Interviewer: What surface does this minibinder cover on its target, a peptidyl-prolyl cis-trans isomerase from Fusobacteriaceae?

The target sequence: MKIGENKVVTLEYKVYDADTKELLEDTAELGPYFYIQGMGQFLPKIEAALDGKSKGYKTKIEIPMEEAYGDYDEELVEELTKADFADFDDIYEGMEFVVELEDGTEMISVITEIDGDKVYTDSNHPFSGRNLLFEVEVTDVREATDEELEHGHVHFHGFEDDEE

The starting binder: MKLRLLEIFKEIKKAKNKEELMKVFEKLIEEYKDKAGIFKYSEEFMEEAEKMNFKELKRFILYLIDIIFKR

A model of the two together, with the target as the first chain:
Amino acid sequence: MKIGENKVVTLEYKVYDADTKELLEDTAELGPYFYIQGMGQFLPKIEAALDGKSKGYKTKIEIPMEEAYGDYDEELVEELTKADFADFDDIYEGMEFVVELEDGTEMISVITEIDGDKVYTDSNHPFSGRNLLFEVEVTDVREATDEELEHGHVHFHGFEDDEE
Amino acid sequence: MKLRLLEIFKEIKKAKNKEELMKVFEKLIEEYKDKAGIFKYSEEFMEEAEKMNFKELKRFILYLIDIIFKR
Repeated sequence: MKIGENKVVTLEYKVYDADTKELLEDTAELGPYFYIQGMGQFLPKIEAALDGKSKGYKTKIEIPMEEAYGDYDEELVEELTKADFADFDDIYEGMEFVVELEDGTEMISVITEIDGDKVYTDSNHPFSGRNLLFEVEVTDVREATDEELEHGHVHFHGFEDDEE
Repeated sequence: MKLRLLEIFKEIKKAKNKEELMKVFEKLIEEYKDKAGIFKYSEEFMEEAEKMNFKELKRFILYLIDIIFKR
């Protein structure tokens, strides 16, 4: 079966920083990646490279940061104080937390440094400012169900329920 | 600006089995059940998650995080 509009595609991949060669993510650790082709669910350059391909296809795809997670944004780095964290029982470098802005927007942030009363935080996506190299394998291709198309997401039940 | 403790990525990494991941999943759903996009499907998400294996559930939780936080 060929990848095309309304097909559910299953991938195994590794993604690297294309410049430093650092391994950033591996589906062997996070589980297989599933998406519906033609719904903009994965990076557009990956969807384009896989269109018309079949199970067993392998490729390497370079994605410039502008087509991935964008530039690193220095405005998402903030200097807060320990008083801002007064409701937390404890804080430490590497601690994750959520920032809610006045308009209700929420971001995941990380404490990057604690220096006396100063607490430095970073709300950038971990892949921001990186050119990416994906090593991808197509491991399955199937028709999406009418329910999957209506809801706009993959139902794992449709993959595994037919096993006896 | 309001700050809230939520160590979701660390909890995912610490989970050793589906039971522990289900606790992470349930925490995420409870925290965001009043958000419009996710609430349309919360009962279906619970039913689907119960049928998933460990890796499928991990991928599903990561998918929901991407939607909730527009990542």

Designer: Its short strand pairs with the target strand at V98 and E100. Its third helix meets the target's histidine-rich stretch around H151 to F156, and its fourth lies along target L30 to Y33. All structures and binding outcomes here are computed, not measured.

Interviewer: With that design as the parent, what does L3I+R4F+Y41Q do?

Designer: Predicted affinity is far lower. In the parent's strand, L3 nestles among target F85, F88 and F97, and R4 forms a salt bridge with target E106. Loop residue Y41 meets target H151. The variant cannot be placed reliably, so blaming lost charge or altered packing is only inference.

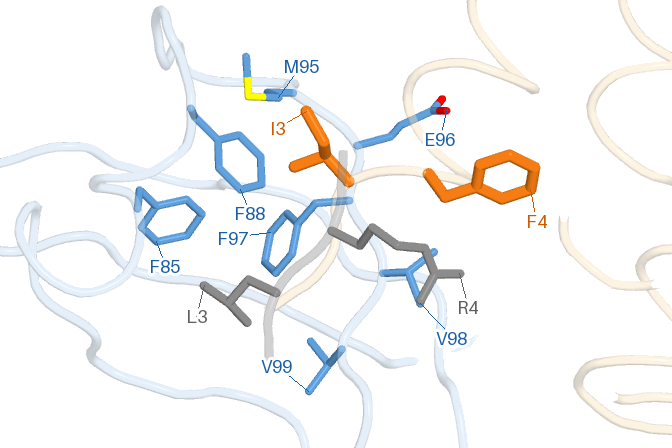
L3I and R4F on the parent's pose near target F88 and V98, with old side chains gray, new ones orange and target residues blue. In every panel, a dashed line is a polar contact in that particular model; the description keeps to bonds found in a majority of the models.

Interviewer: And F60R+I65V, in the fourth helix?

Designer: It is expected to be a much weaker binder. The parent's F60 rests against target F156, while I65 grazes target I108. No dependable complex emerges, perhaps because a charge replaces an aromatic contact.

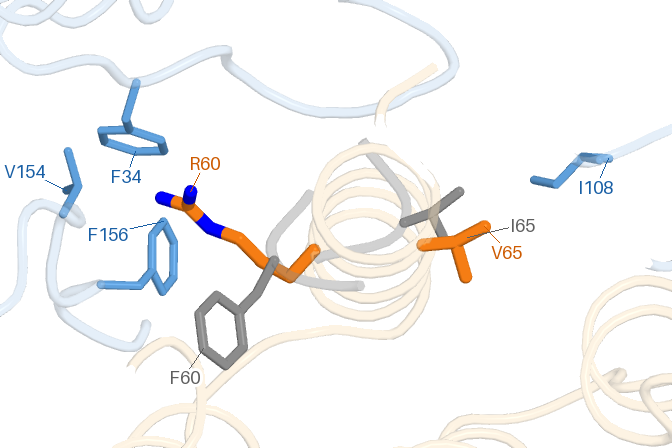
F60R and I65V near target F156 and I108.

Interviewer: What about R4K+F60Y?

Designer: The predicted effect is negative. K4 keeps arginine's contacts, and Y60 retains target F156 while adding target F34 and a hydrogen bond to target V154's backbone. Those contacts don't explain the decline, though elsewhere binder I8, F9 and K10 lose hydrogen bonds.

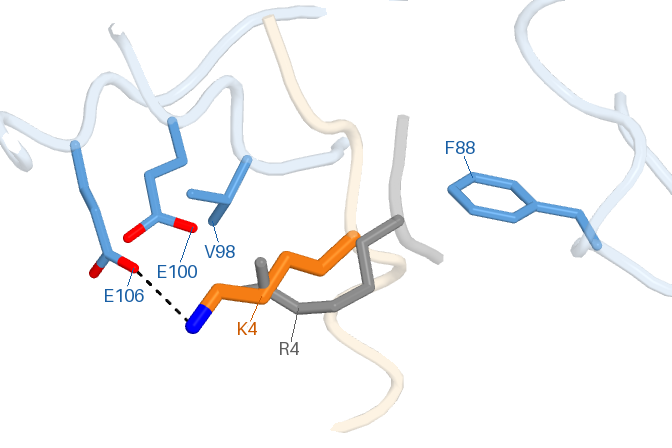
R4K beside target V98 and E106.

Interviewer: How does E56H+R59L fare?

Designer: Predicted affinity is much lower. In the parent's fourth helix, E56 touches target F156, and R59 hydrogen-bonds to the backbone of target G31 and P32. Leucine's side chain cannot do that, a plausible cause, although the variant's placement is uncertain.

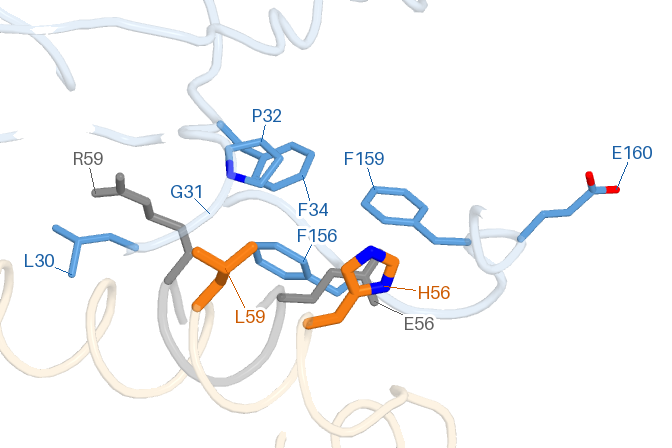
E56H and R59L near target G31, P32 and F156.

Interviewer: And K51T+F60Q?

Designer: The predicted effect is strongly negative. The parent's K51, in the third helix, lies against target H157, and F60 against target F156. Both replacements offer less nonpolar surface, but without a trustworthy pose their contacts are unknown.

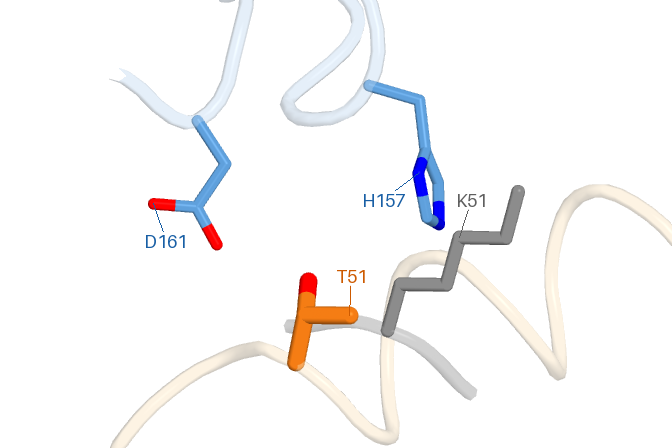
K51T near target H157 and D161.

Interviewer: What happens with L62V+F69M?

Designer: A much weaker binder is expected, with no settled placement. The parent's helical L62 covers target L30, while F69, in the terminal loop, spans target V98, E106, M107 and I108. Both changes remain hydrophobic, suggesting that size and shape matter too.

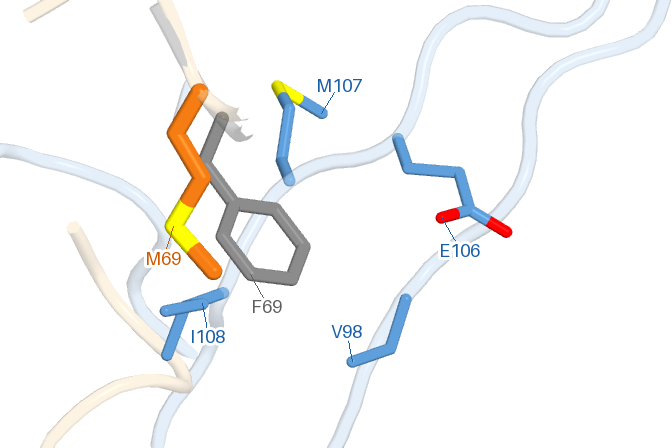
F69M on the parent's pose, beside target V98 and I108.

Interviewer: And E56R+F69N?

Designer: Predicted affinity is far lower. The charge beside target F156 reverses, and a small amide replaces the ring over target V98 and I108. Either could hurt, and the new contacts cannot be modelled confidently.

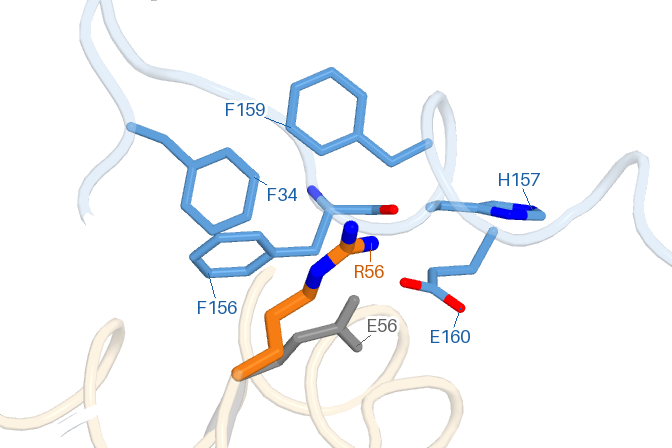
E56R on the parent's pose, near target F156 and E160.

Interviewer: What of E44Y+K51N+R71W?

Designer: It is expected to be a far weaker binder. The parent's third helix brushes target H151 with E44 and meets target H157 with K51, while terminal R71 lies against target H125. The bulky rings may not fit, but there is no reliable pose to check.

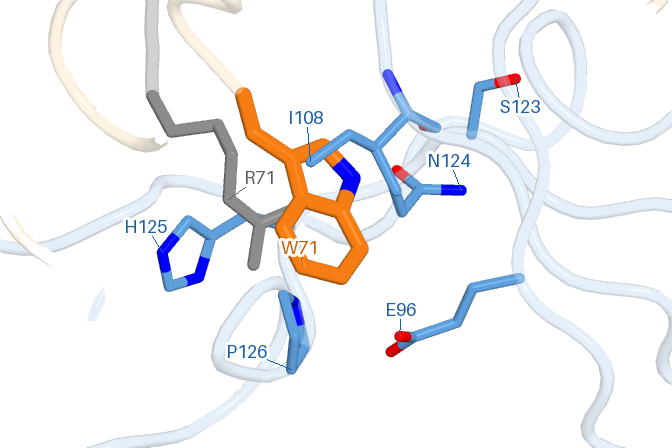
R71W near target H125 and P126.

Interviewer: And K10M+E56S+R71F?

Designer: The predicted effect is strongly negative, leaving the binder's position unresolved. Methionine cannot reproduce the hydrogen bonds from K10, in the first helix, to target Y92 and G94. The side chains facing target F156 and H125 also change, so blame cannot be assigned.

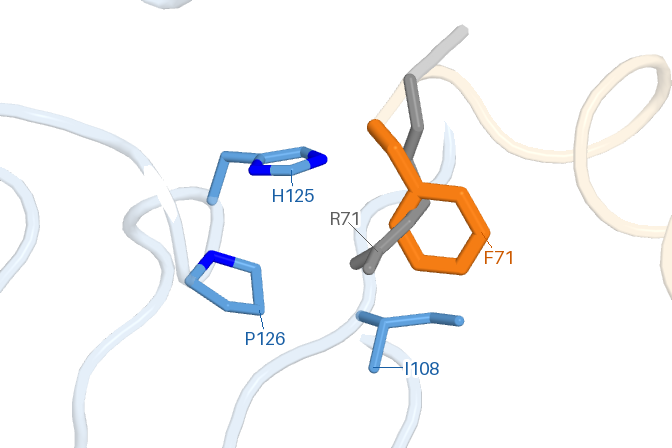
R71F near target I108 and H125.

Interviewer: How about E48N+M52A?

Designer: Predicted affinity is higher, and this becomes the parent. In the third helix, E48 hydrogen-bonds to target H155, whereas N48 bonds to the backbone of target V154 and F156. An amide can donate hydrogen bonds as well as accept them, which may suit this loop. Binder A52, in a loop itself, keeps methionine's contact with target F156. Neither change is isolated.

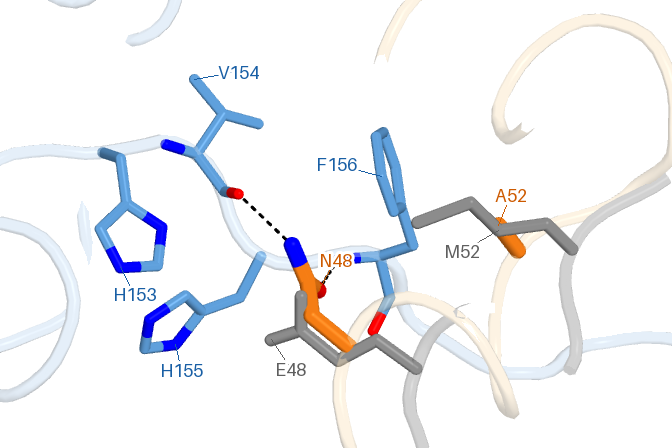
E48N and M52A beside target V154, H155 and F156.

Interviewer: What does R59K+F60Y+F69Y do?

Designer: A far weaker binder is expected, without a dependable pose. In this parent, R59 reaches target E25, G31 and Y33, F60 meets target F156, and F69 covers target V98 and I108. Lysine lacks arginine's broad hydrogen-bonding head, and the tyrosines add hydroxyls, so even conservative changes may disturb these sites.

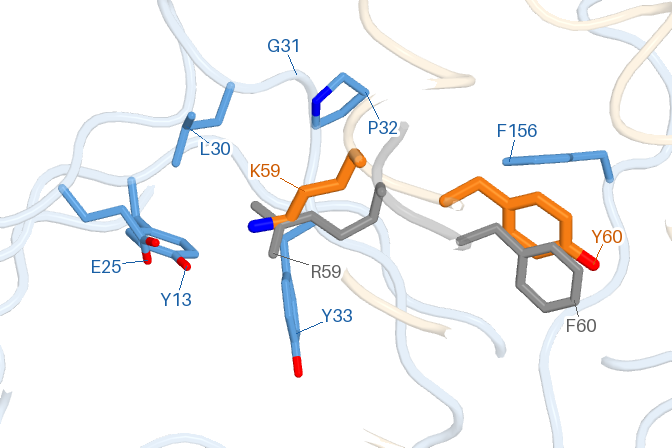
R59K and F60Y near target E25, Y33 and F156.

Interviewer: And L5M+E44L+N53W?

Designer: Predicted affinity is much lower. In the parent's loops, L5 touches target F88 and N53 has no lasting partner. E44 now hydrogen-bonds to target H151 and H155, which leucine's side chain cannot. With the variant's placement uncertain, the cause stays open.

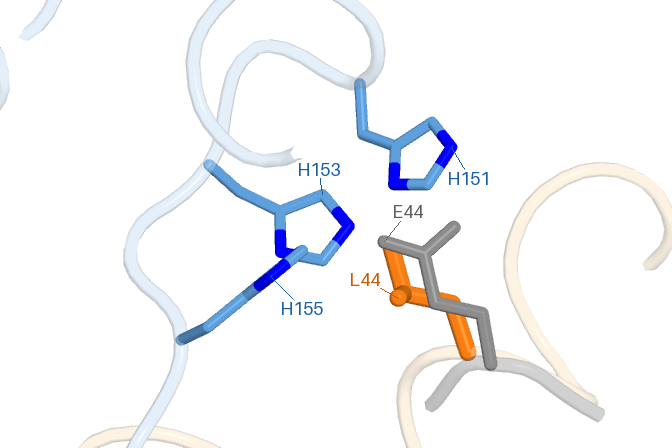
E44L on the parent's pose, beside target H151 and H155.

Interviewer: What about K10W+K55N?

Designer: The predicted effect is negative. W10 loses lysine's hydrogen bond to target Y92 and finds no stable substitute. In the fourth helix, K55 bonds to the backbone of target A28, while N55 only skims target L30 to P32, possibly for lack of reach.

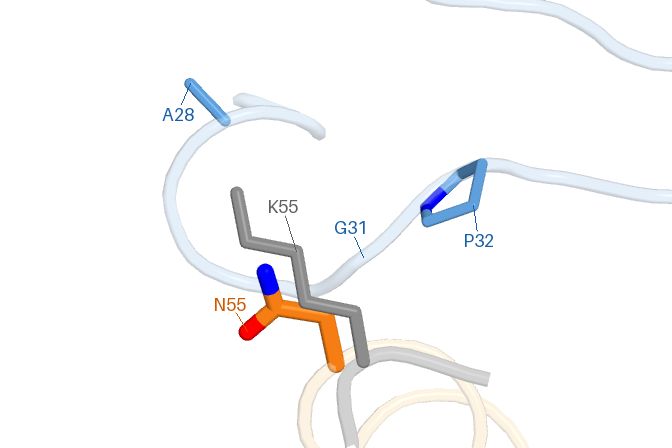
K55N near target A28, G31 and P32.

Interviewer: And R4K+Y63Q+K70I?

Designer: This is expected to be a stronger binder, and all three changes carry forward. In the fourth helix, Y63 only grazes target H153, but Q63 lies against target Y33 and F34 and hydrogen-bonds to the latter's backbone. In the terminal loop, K70 has no regular partner, whereas I70 touches target T105 and pairs backbones with target E106. K4 preserves arginine's contacts, so the other two are likelier contributors, though neither is isolated.

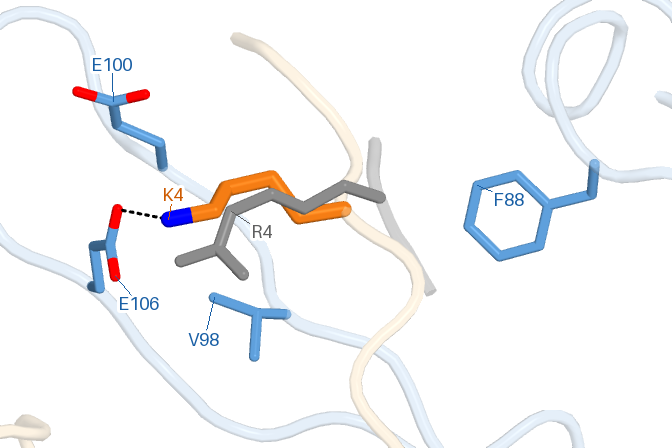
R4K near target V98, E100 and E106.

Interviewer: How does M1R+L5P+L6F fare, on either side of the binder's strand?

Designer: Predicted affinity is about the same, so the parent stays. R1 trades target V99 for target L101 and a salt bridge with target E78. P5 keeps target F88, and F6 spreads from target V98 onto E96, F97 and I108. Binder Y32 loses its hydrogen bond to target E106. Extra contacts need not bring a net gain.

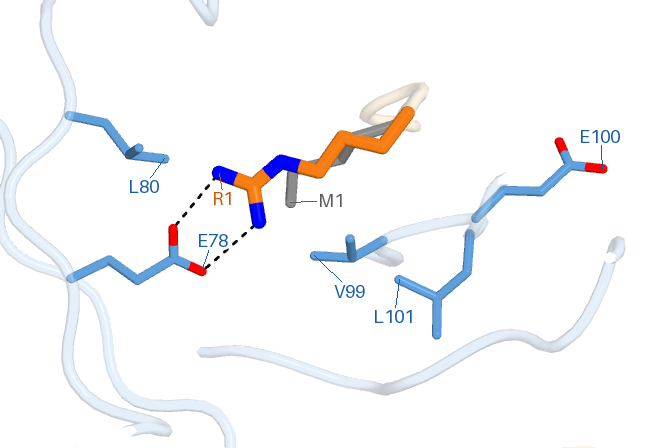
M1R near target E78, V99 and L101.

Interviewer: And M1Y+K55H+F69A?

Designer: The predicted effect is strongly negative. Y1 only brushes the area around methionine's partner, target V99, and H55 loses the bond to target A28. A69 keeps target I108 but gives up V98 and E106. Removing that ring is a plausible cause, consistent with its other replacements.

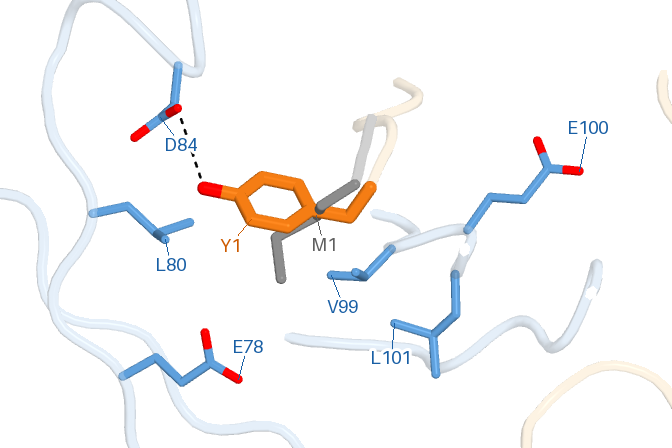
M1Y near target L80, D84 and V99.

Interviewer: What happens with E7L+E44M?

Designer: The predicted effect is neutral, and the parent stays. Loop residue L7 loses glutamate's contacts with target Y92, M95 and E96. M44 exchanges hydrogen bonds to target H151 and H155 for packing against H151 and H153. Neither glutamate seems essential, though a new salt bridge from binder K51 to target D161 may compensate.

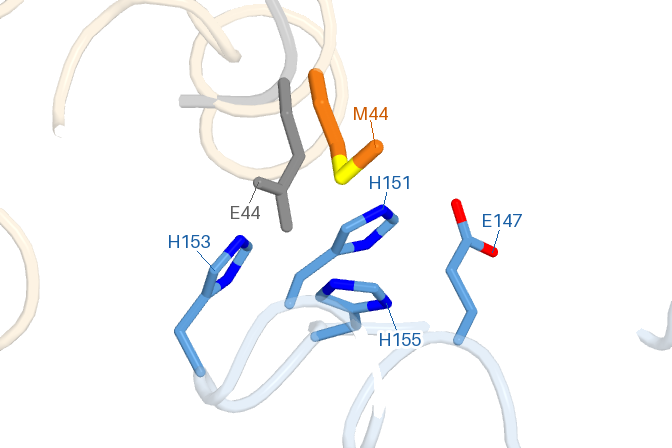
E44M beside target H151, H153 and H155.

Interviewer: And K13R+E56Q?

Designer: Predicted affinity is essentially unchanged, so neither is kept. In the first helix, R13 gains a salt bridge with target E96 that lysine lacks, while binder K10 loses its bond to target Y92. Q56 still touches target F156, suggesting that this position needs no negative charge.

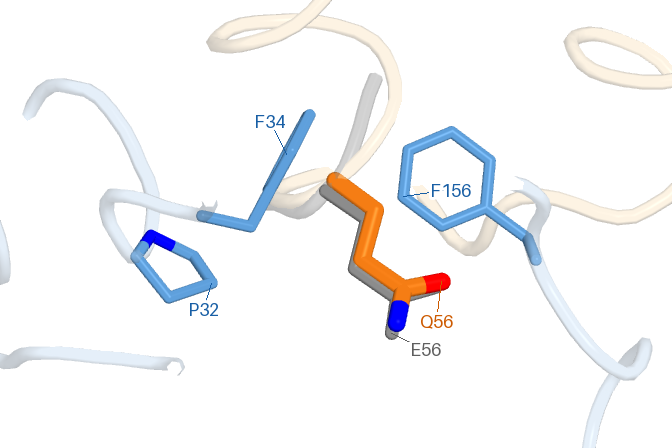
E56Q near target F34 and F156.

Interviewer: What about E7K+R59L?

Designer: It is expected to be a much weaker binder. K7 loses glutamate's contacts around target Y92. L59 still touches target Y33 and F34, but loses the salt bridge to target E25 and the hydrogen bonds to target L30 and G31. Since E7L+E44M tolerates a similar loss at position 7, R59L is the likelier cause, although the charge reversal could contribute.

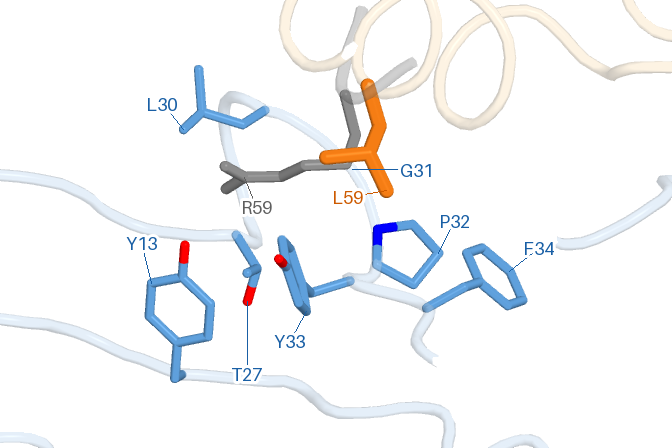
R59L near target L30, G31, Y33 and F34.

Interviewer: Which design comes out best overall?

Designer: The one carrying R4K+E48N+M52A+Y63Q+K70I. Its predicted affinity is far higher than the starting binder's, and its interface is modelled confidently.

Its sequence: MKLKLLEIFKEIKKAKNKEELMKVFEKLIEEYKDKAGIFKYSEEFMENAEKANFKELKRFILQLIDIIFIR

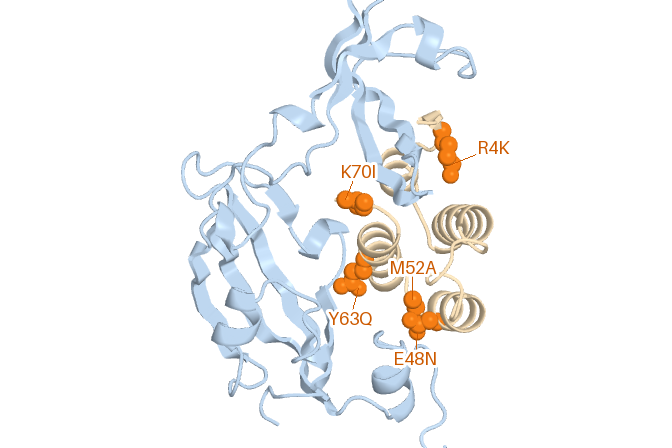
The whole final complex, with the target pale blue, the binder pale orange and side chains differing from the start as orange spheres.

Interviewer: So what does this target want from a binder?

Designer: The predictions favor a strand paired with target V98 and E100, with binder L3 among the target's phenylalanines and a positive side chain at position 4 facing target E106. They favor phenylalanine at binder 60 and 69, against target F156 and the V98 and I108 patch respectively. They also favor hydrogen bonds to the target's backbone, from the side chains of binder N48, K55, R59 and Q63 and from the main chain of I70. Alanine suffices at binder 52, and positions 7, 44 and 56 tolerate some substitutions.

They argue against replacing binder R59, F60 or F69, even with similar residues. Every variant that does so has lower predicted affinity, although each carries other changes too, so these individual preferences remain inferences.